Engineer: The target is a PemK/MazF family toxin from a type II toxin-antitoxin system of Enterobacterales: MTASANQDTSFTPFFPLATPGSIVWTAFHQLAGVPSKYRPALVIANDPESHAVILAYGTSSTKKVFPGEFIIPKSDPDWAMTGLEVDTKFDLGNTVQLHYTSQWFARAPAPKTKIPQPTNPVMGNLTPQAYKDVAVASTQIKK

The starting design is a 64-residue minibinder: KESELPNYSDEELKKMRKIYKEIYSDLKKDLKKHPDFDENSPEYQKIREKYRTLGYEKISKIQQ

Where does it sit?

Analyst: Every structure and binding outcome here is computed, not measured. The binder's N-terminal loop runs along target Ile44 and Ala45. Its first helix sets Leu13 and Met16 against target Pro128 and Tyr131, while Arg17 forms a salt bridge with target Asp78. Its second helix reaches target Ile115 and Met123.

Engineer: Taking that design as the reference, would you expect Leu13Ile+Pro42Phe to help it engage the target?

Analyst: No, it should hinder engagement. Binder residue 13 loses target Tyr131, perhaps because isoleucine branches closer to the backbone. In the second helix, Phe42 keeps target Pro116 but loses Ile115. Either substitution could be responsible.

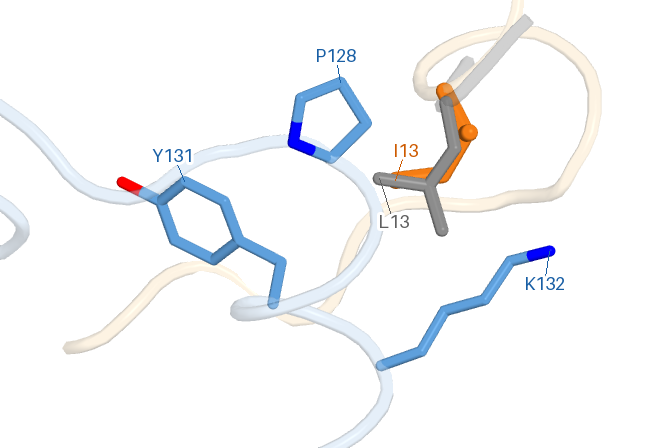
Leu13Ile beside target Pro128, Tyr131 and Lys132, with the old side chain gray, the new one orange and target residues blue. Here and below, any dashes link polar atoms that lie close in one sampled model; a bond that most other predictions lack is treated as absent in the text.

Engineer: Does Tyr8Thr+Asn40Phe+Gln45Met weaken or strengthen the grip?

Analyst: It is predicted to weaken it greatly. The original residues touch target Tyr131, Thr113 and Ile115, respectively. Threonine offers less packing surface than tyrosine, but the variant has no reliable placement, so its contacts are unknown.

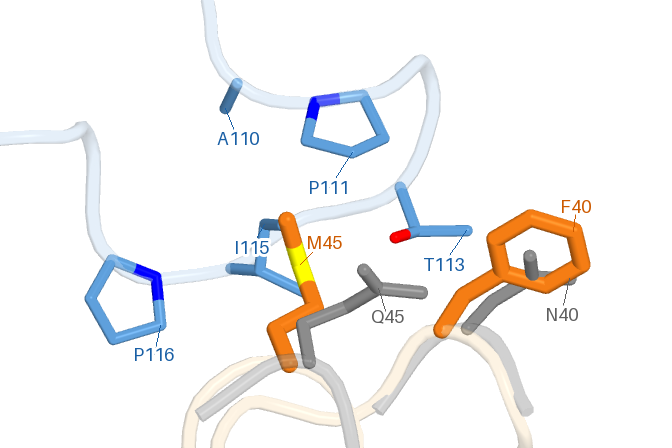
Asn40Phe+Gln45Met laid onto the reference pose, near target Thr113 and Ile115.

Engineer: Assume Glu4Ile+Met16Ile is introduced. Is binding predicted to drop?

Analyst: Yes, it is predicted to drop. Binder residue 4 loses target Pro20 and a backbone hydrogen bond to target Ile44, though binder Ser3 gains one to target Asn46. Ile16 keeps target Tyr131 but loses Pro128, possibly lacking methionine's reach.

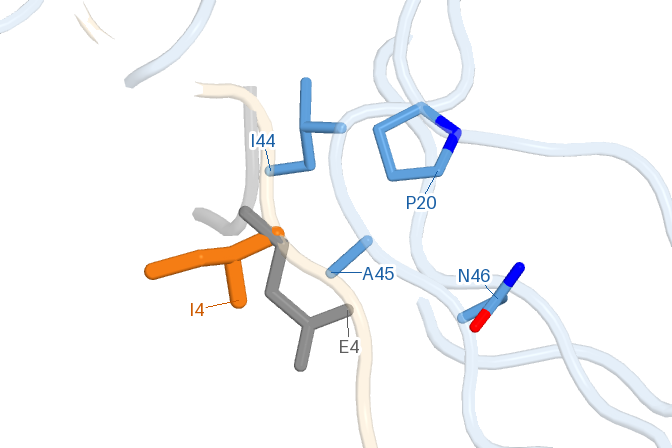
Glu4Ile beside target Pro20, Ile44, Ala45 and Asn46.

Engineer: With Lys1Glu+Glu2His+Tyr20His, does the binder become less sticky?

Analyst: Yes, far less sticky in the prediction, with no trustworthy pose. Binder Tyr20 normally lies against target Asp78, Met81 and Pro128. A smaller, more polar histidine may fill that patch poorly, although the terminal substitutions could also matter.

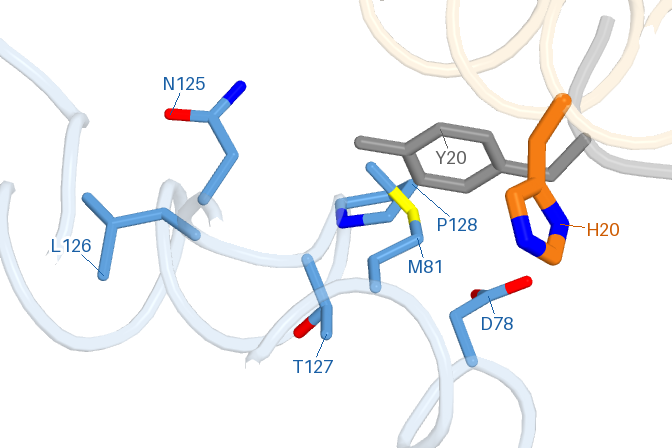
Tyr20His beside target Asp78, Met81, Leu126 and Pro128.

Engineer: Would you call Ser3Asn+Tyr24Ala+Glu49His+Tyr56Gly a stronger or weaker binder?

Analyst: Much stronger, as modelled, and it becomes the reference. Asn3 pairs its backbone with target Asn46 and touches target Pro48, while His49 reaches target Pro118. Binder residue 24 has no steady contact either way. Gly56 gives up a hydrogen bond to target Thr19, yet binder Arg52 gains target Ala80, Gly83 and Asn125. Removing bulky rings may let the second helix settle closer, but no substitution is isolated.

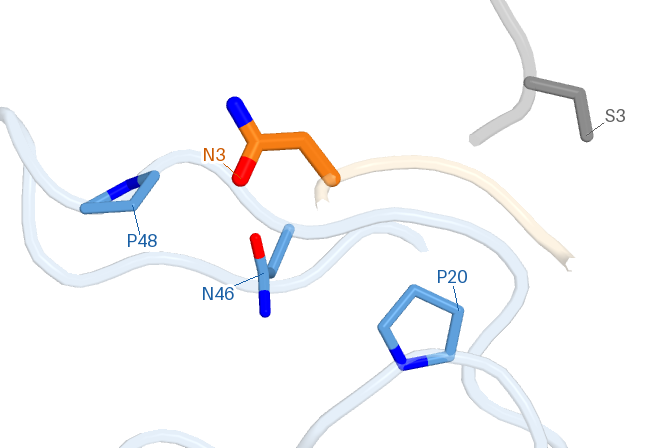
Ser3Asn near target Pro20, Asn46 and Pro48, with the old binder laid onto the new pose.

Engineer: Would you expect Tyr8Trp+Leu13Phe+Glu39Lys+Pro42Asp to help engagement?

Analyst: No, it should hinder it severely, and the pose becomes uncertain. Binder Tyr8 and Leu13 both lean on target Tyr131, where larger side chains may crowd each other. Asp42 also puts a charge where proline meets the target's hydrophobic Ile115.

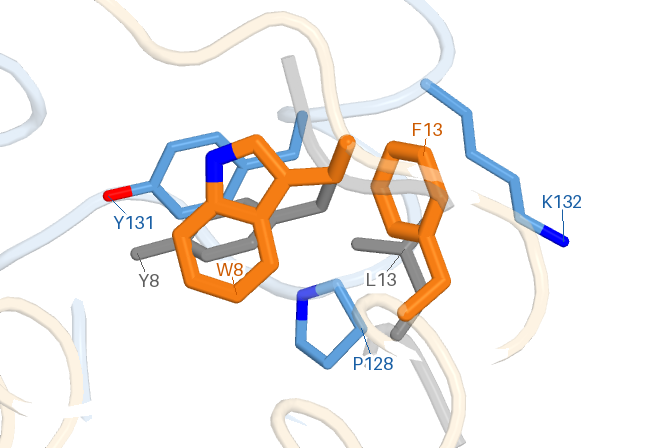
Tyr8Trp+Leu13Phe beside target Pro128, Tyr131 and Lys132.

Engineer: Does Glu2Ile+Glu4Ile+Tyr20Phe weaken or strengthen the grip?

Analyst: It weakens the predicted grip. Ile2 gains target Asp47, and Ile4 remains peripheral. Phe20 keeps the ring's packing but, lacking a hydroxyl, loses the hydrogen bond to target Leu126. Elsewhere, binder Asn3 leaves target Pro48, and binder Arg52 leaves target Ala80 and Met81.

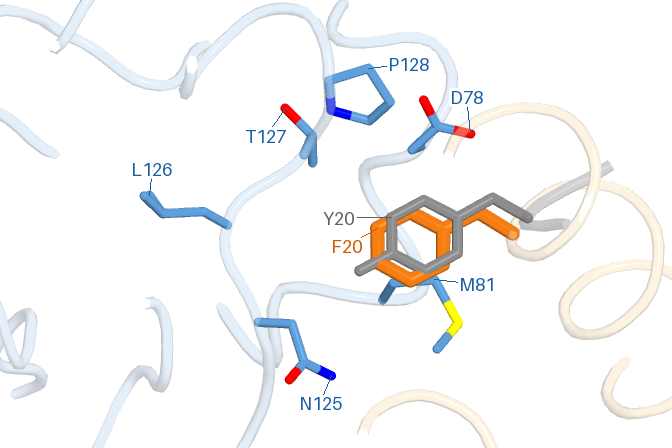
Tyr20Phe beside target Asp78, Met81, Leu126 and Pro128.

Engineer: Assume Glu4Ile+Tyr20Phe+Gly55Ala is introduced. Is binding predicted to drop?

Analyst: No, it is predicted to rise, making this the reference. Ile4 and Phe20 behave as in the previous round, while Ala55 grazes target Met81 as well as Asn125. Alanine favors helices more than glycine and may steady the second helix. However, this variant also differs from the previous one in keeping Glu2.

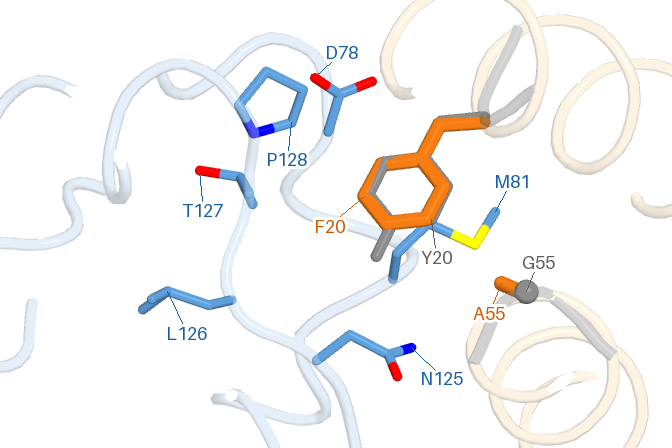
Tyr20Phe+Gly55Ala beside target Asp78, Met81, Asn125 and Pro128.

Engineer: With Glu2Ile+Ile23Ala, does the binder become less sticky?

Analyst: No, it should be about equally sticky, so the reference stands. Ile2 again meets target Asp47. In the first helix, Ala23 still touches target Met81, suggesting that a small side chain suffices there, unless the two effects cancel.

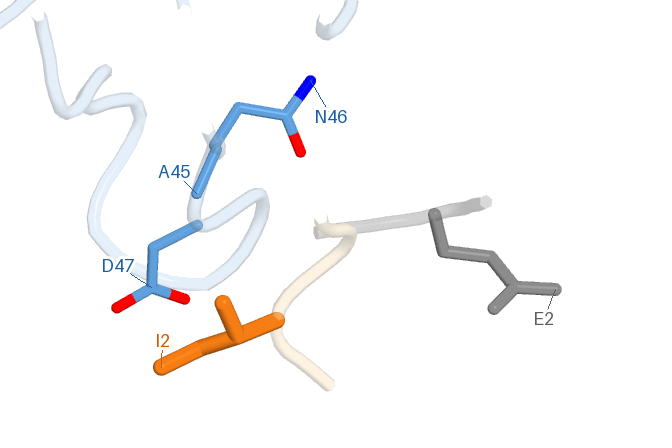
Glu2Ile near target Ala45, Asn46 and Asp47, with the old binder laid onto the new pose.

Engineer: Would Glu2Tyr+Leu13Arg+Arg17Asn make a stronger or weaker binder?

Analyst: Far weaker, by prediction. Tyr2 gains target Asp47, Ile54 and a hydrogen bond to Gln97. However, Asn17 cannot keep the salt bridge to target Asp78, and Arg13 loses target Pro128 and Tyr131, retaining only the like-charged Lys132. Gains at the terminus apparently cannot offset losses along the first helix.

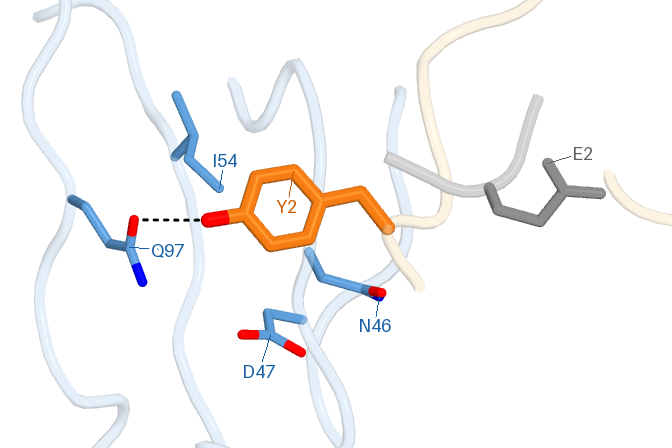
Glu2Tyr near target Asp47, Ile54 and Gln97, with the old binder laid onto the new pose.

Engineer: Would you expect Glu2Asp+Leu13Phe+Glu39Tyr+Arg52Ser to help engagement?

Analyst: No, it should hinder it greatly, and no dependable pose emerges. In the reference, Arg52 spans target Ala80, Met81 and Gly83 and hydrogen-bonds to target Met123 and Asn125. Serine is probably too short to cover that surface, and Phe13 may add crowding.

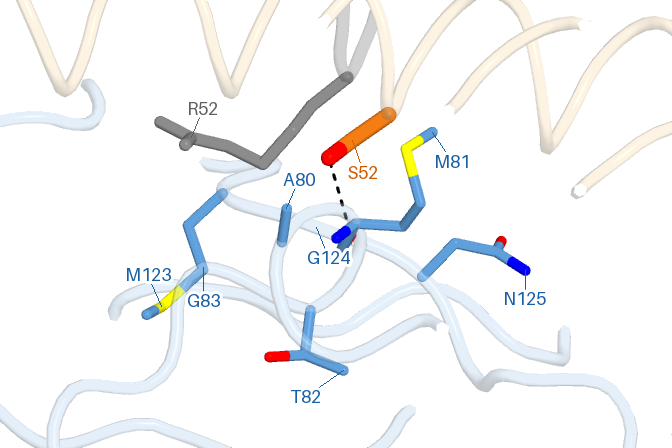
Arg52Ser beside target Ala80, Met81, Gly83, Met123 and Asn125.

Engineer: Does Met16Lys+Glu39Ser weaken or strengthen the grip?

Analyst: It weakens the modelled grip. Lys16 only brushes target Pro128 and Tyr131, whose rings probably prefer uncharged methionine. In the loop between the helices, Ser39 makes a faint new contact with target Lys112, while nearby binder Pro42 loses target Ile115.

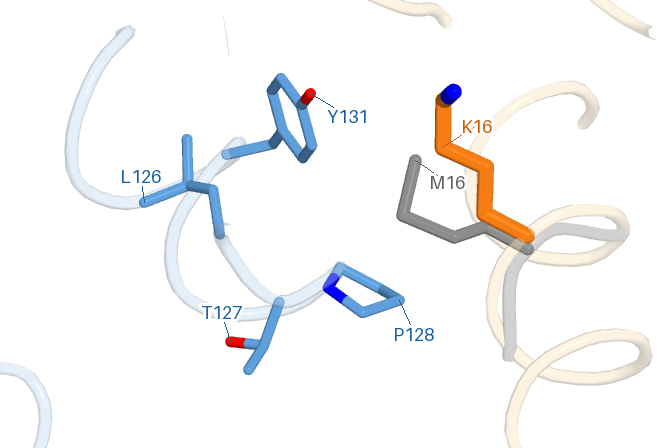
Met16Lys beside target Pro128 and Tyr131.

Engineer: Assume Lys1Glu+Asn40Gln+His49Thr is introduced. Is binding predicted to drop?

Analyst: Yes, a drop is predicted. Binder residue 40 loses target Lys112, Thr49 trades light contact with target Val122 and Met123 for packing against Pro118, and binder residue 1 stays unengaged. These contacts do not clearly explain the result.

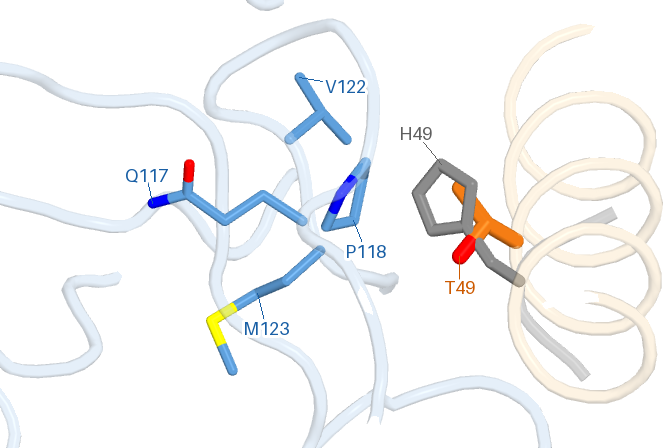
His49Thr beside target Gln117, Pro118, Val122 and Met123.

Engineer: With Phe20Tyr+Glu39Lys, does the binder become less sticky?

Analyst: No, it is predicted to be about as sticky, and the reference stays. Tyr20 restores the hydrogen bond to the backbone of target Leu126, while Lys39 finds no steady partner. Ring packing seems to matter more than the hydroxyl, whose bond may merely repay the cost of leaving water.

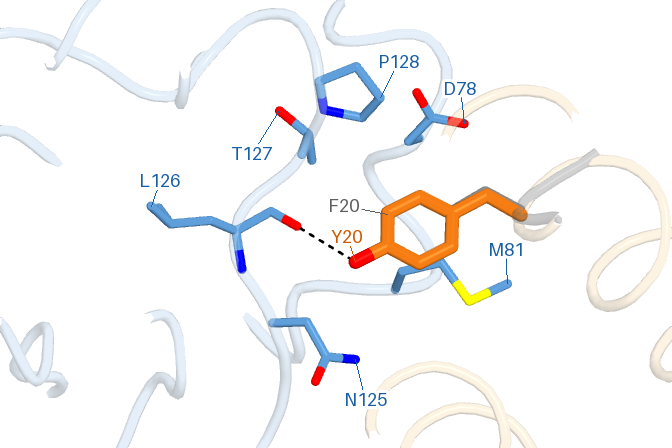
Phe20Tyr beside target Asp78, Met81, Leu126 and Pro128.

Engineer: Would you call Arg17Phe+Glu39Arg+Ser41Ala+Arg52Ile stronger or weaker?

Analyst: Much weaker, as computed, with no convincing placement. Binder residues 39 and 41 have no steady contacts to lose, so the lost arginines are likelier causes. Phe17 cannot form a salt bridge with target Asp78, and the Ile52 side chain cannot hydrogen-bond to target Met123.

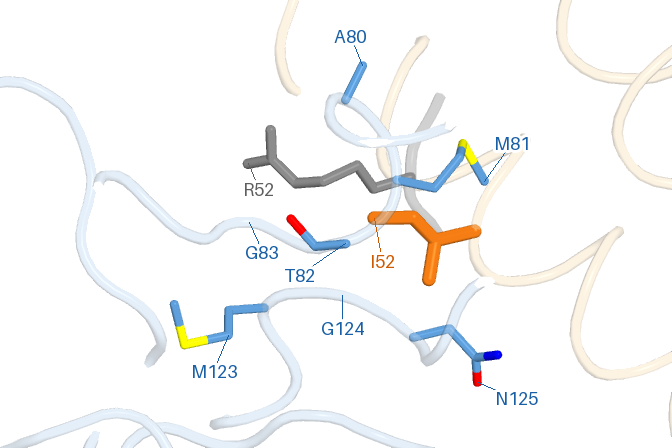
Arg52Ile beside target Ala80, Met81, Gly83, Met123 and Asn125.

Engineer: Would you expect Lys1Ser+Tyr44Arg to help engagement?

Analyst: Yes, it should help, and it becomes the reference. Neither the terminal residue nor position 44 in the second helix steadily touches the target, before or after, and binder Leu13 even loses target Pro128. The contacts leave this gain unexplained.

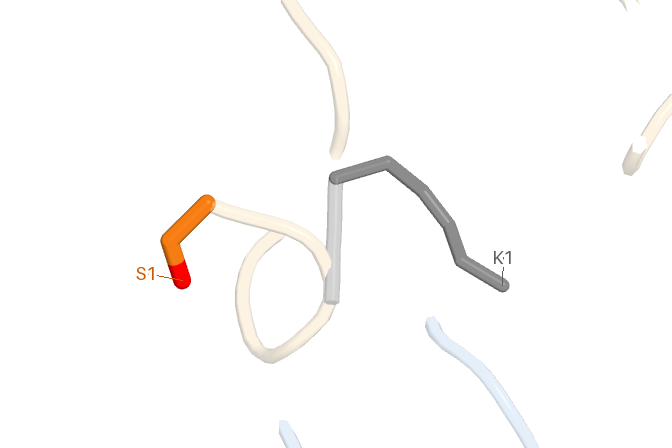
Lys1Ser with the old binder laid onto the new pose and no target residue close enough to draw.

Engineer: Does Leu13Ser+Asn40Ser weaken or strengthen the grip?

Analyst: It is expected to weaken it. Leu13 rests against target Tyr131 and Lys132, whereas small, polar serine only skims target Pro128 and Lys132. Binder residue 40 also loses its light contacts. Binder Pro6 picks up target Tyr131, apparently without making up the loss.

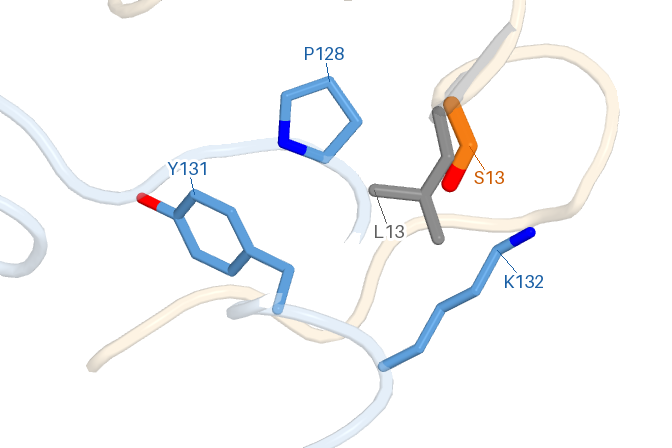
Leu13Ser beside target Pro128, Tyr131 and Lys132.

Engineer: Assume Asn3Tyr+Glu12Lys+Phe20Tyr+Arg52Gln is introduced. Is binding predicted to drop?

Analyst: Yes, it is predicted to drop sharply. Tyr3 loses the backbone pairing with target Asn46 and the contact with Pro48. Gln52 hydrogen-bonds to target Ala80 but gives up Met81 and Gly83. Lys12 has no steady contact and Tyr20 appears tolerated in an earlier round, which points toward binder positions 3 and 52.

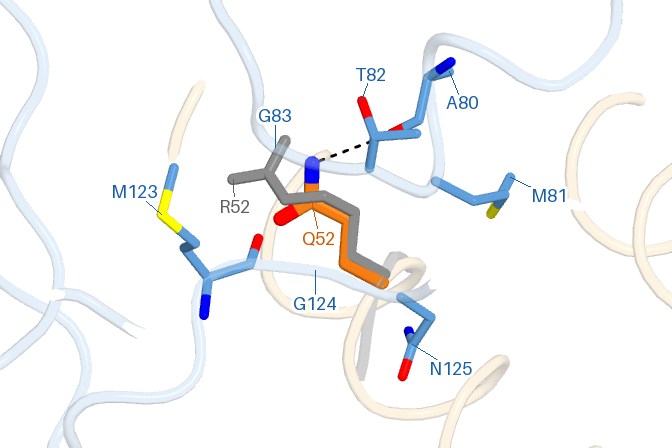
Arg52Gln beside target Ala80, Met81, Gly83 and Asn125.

Engineer: Which design is best overall?

Analyst: The one carrying Ser3Asn+Tyr24Ala+Glu49His+Tyr56Gly, Glu4Ile+Tyr20Phe+Gly55Ala and Lys1Ser+Tyr44Arg. It is predicted to bind far better than the start, with a confidently modelled interface.

Its sequence is: SENILPNYSDEELKKMRKIFKEIASDLKKDLKKHPDFDENSPERQKIRHKYRTLAGEKISKIQQ

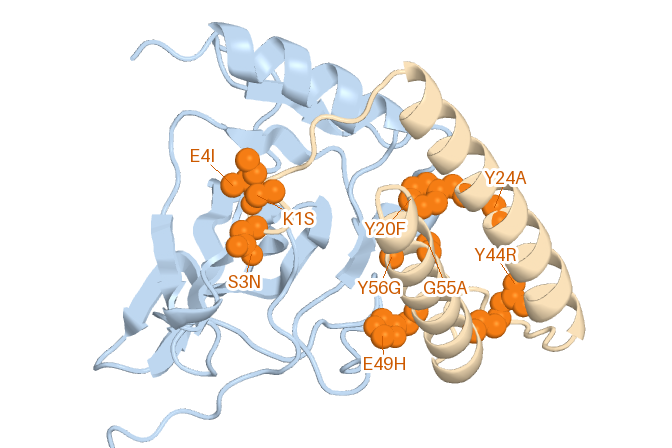
The final complex, with the target pale blue, the binder pale orange and side chains that differ from the start as orange spheres.

Engineer: What does this target want from a binder?

Analyst: The predictions favor hydrophobic packing around target Tyr131, supplied by binder Leu5, Tyr8, Leu13 and Met16. Along the first helix, they also favor Arg17 opposite target Asp78, and phenylalanine or tyrosine at position 20 against target Met81 and Pro128. Binder Asn3 and Leu5 pair their backbones with target Asn46 and Ile44.

In the second helix, they favor the long Arg52 across target Met81 and Gly83, with small residues at 55 and 56. Binder Pro42, Gln45 and His49 follow the target loop from Ala110 to Pro118.

They argue against shrinking, enlarging or charging binder Leu13, putting lysine or isoleucine at 16, and replacing Arg17 or Arg52. Variants altering binder Tyr8, Asn40 or Pro42 also fare worse, and extra contacts at position 2 bring no evident benefit. Because every round combines substitutions, each of these preferences remains an inference.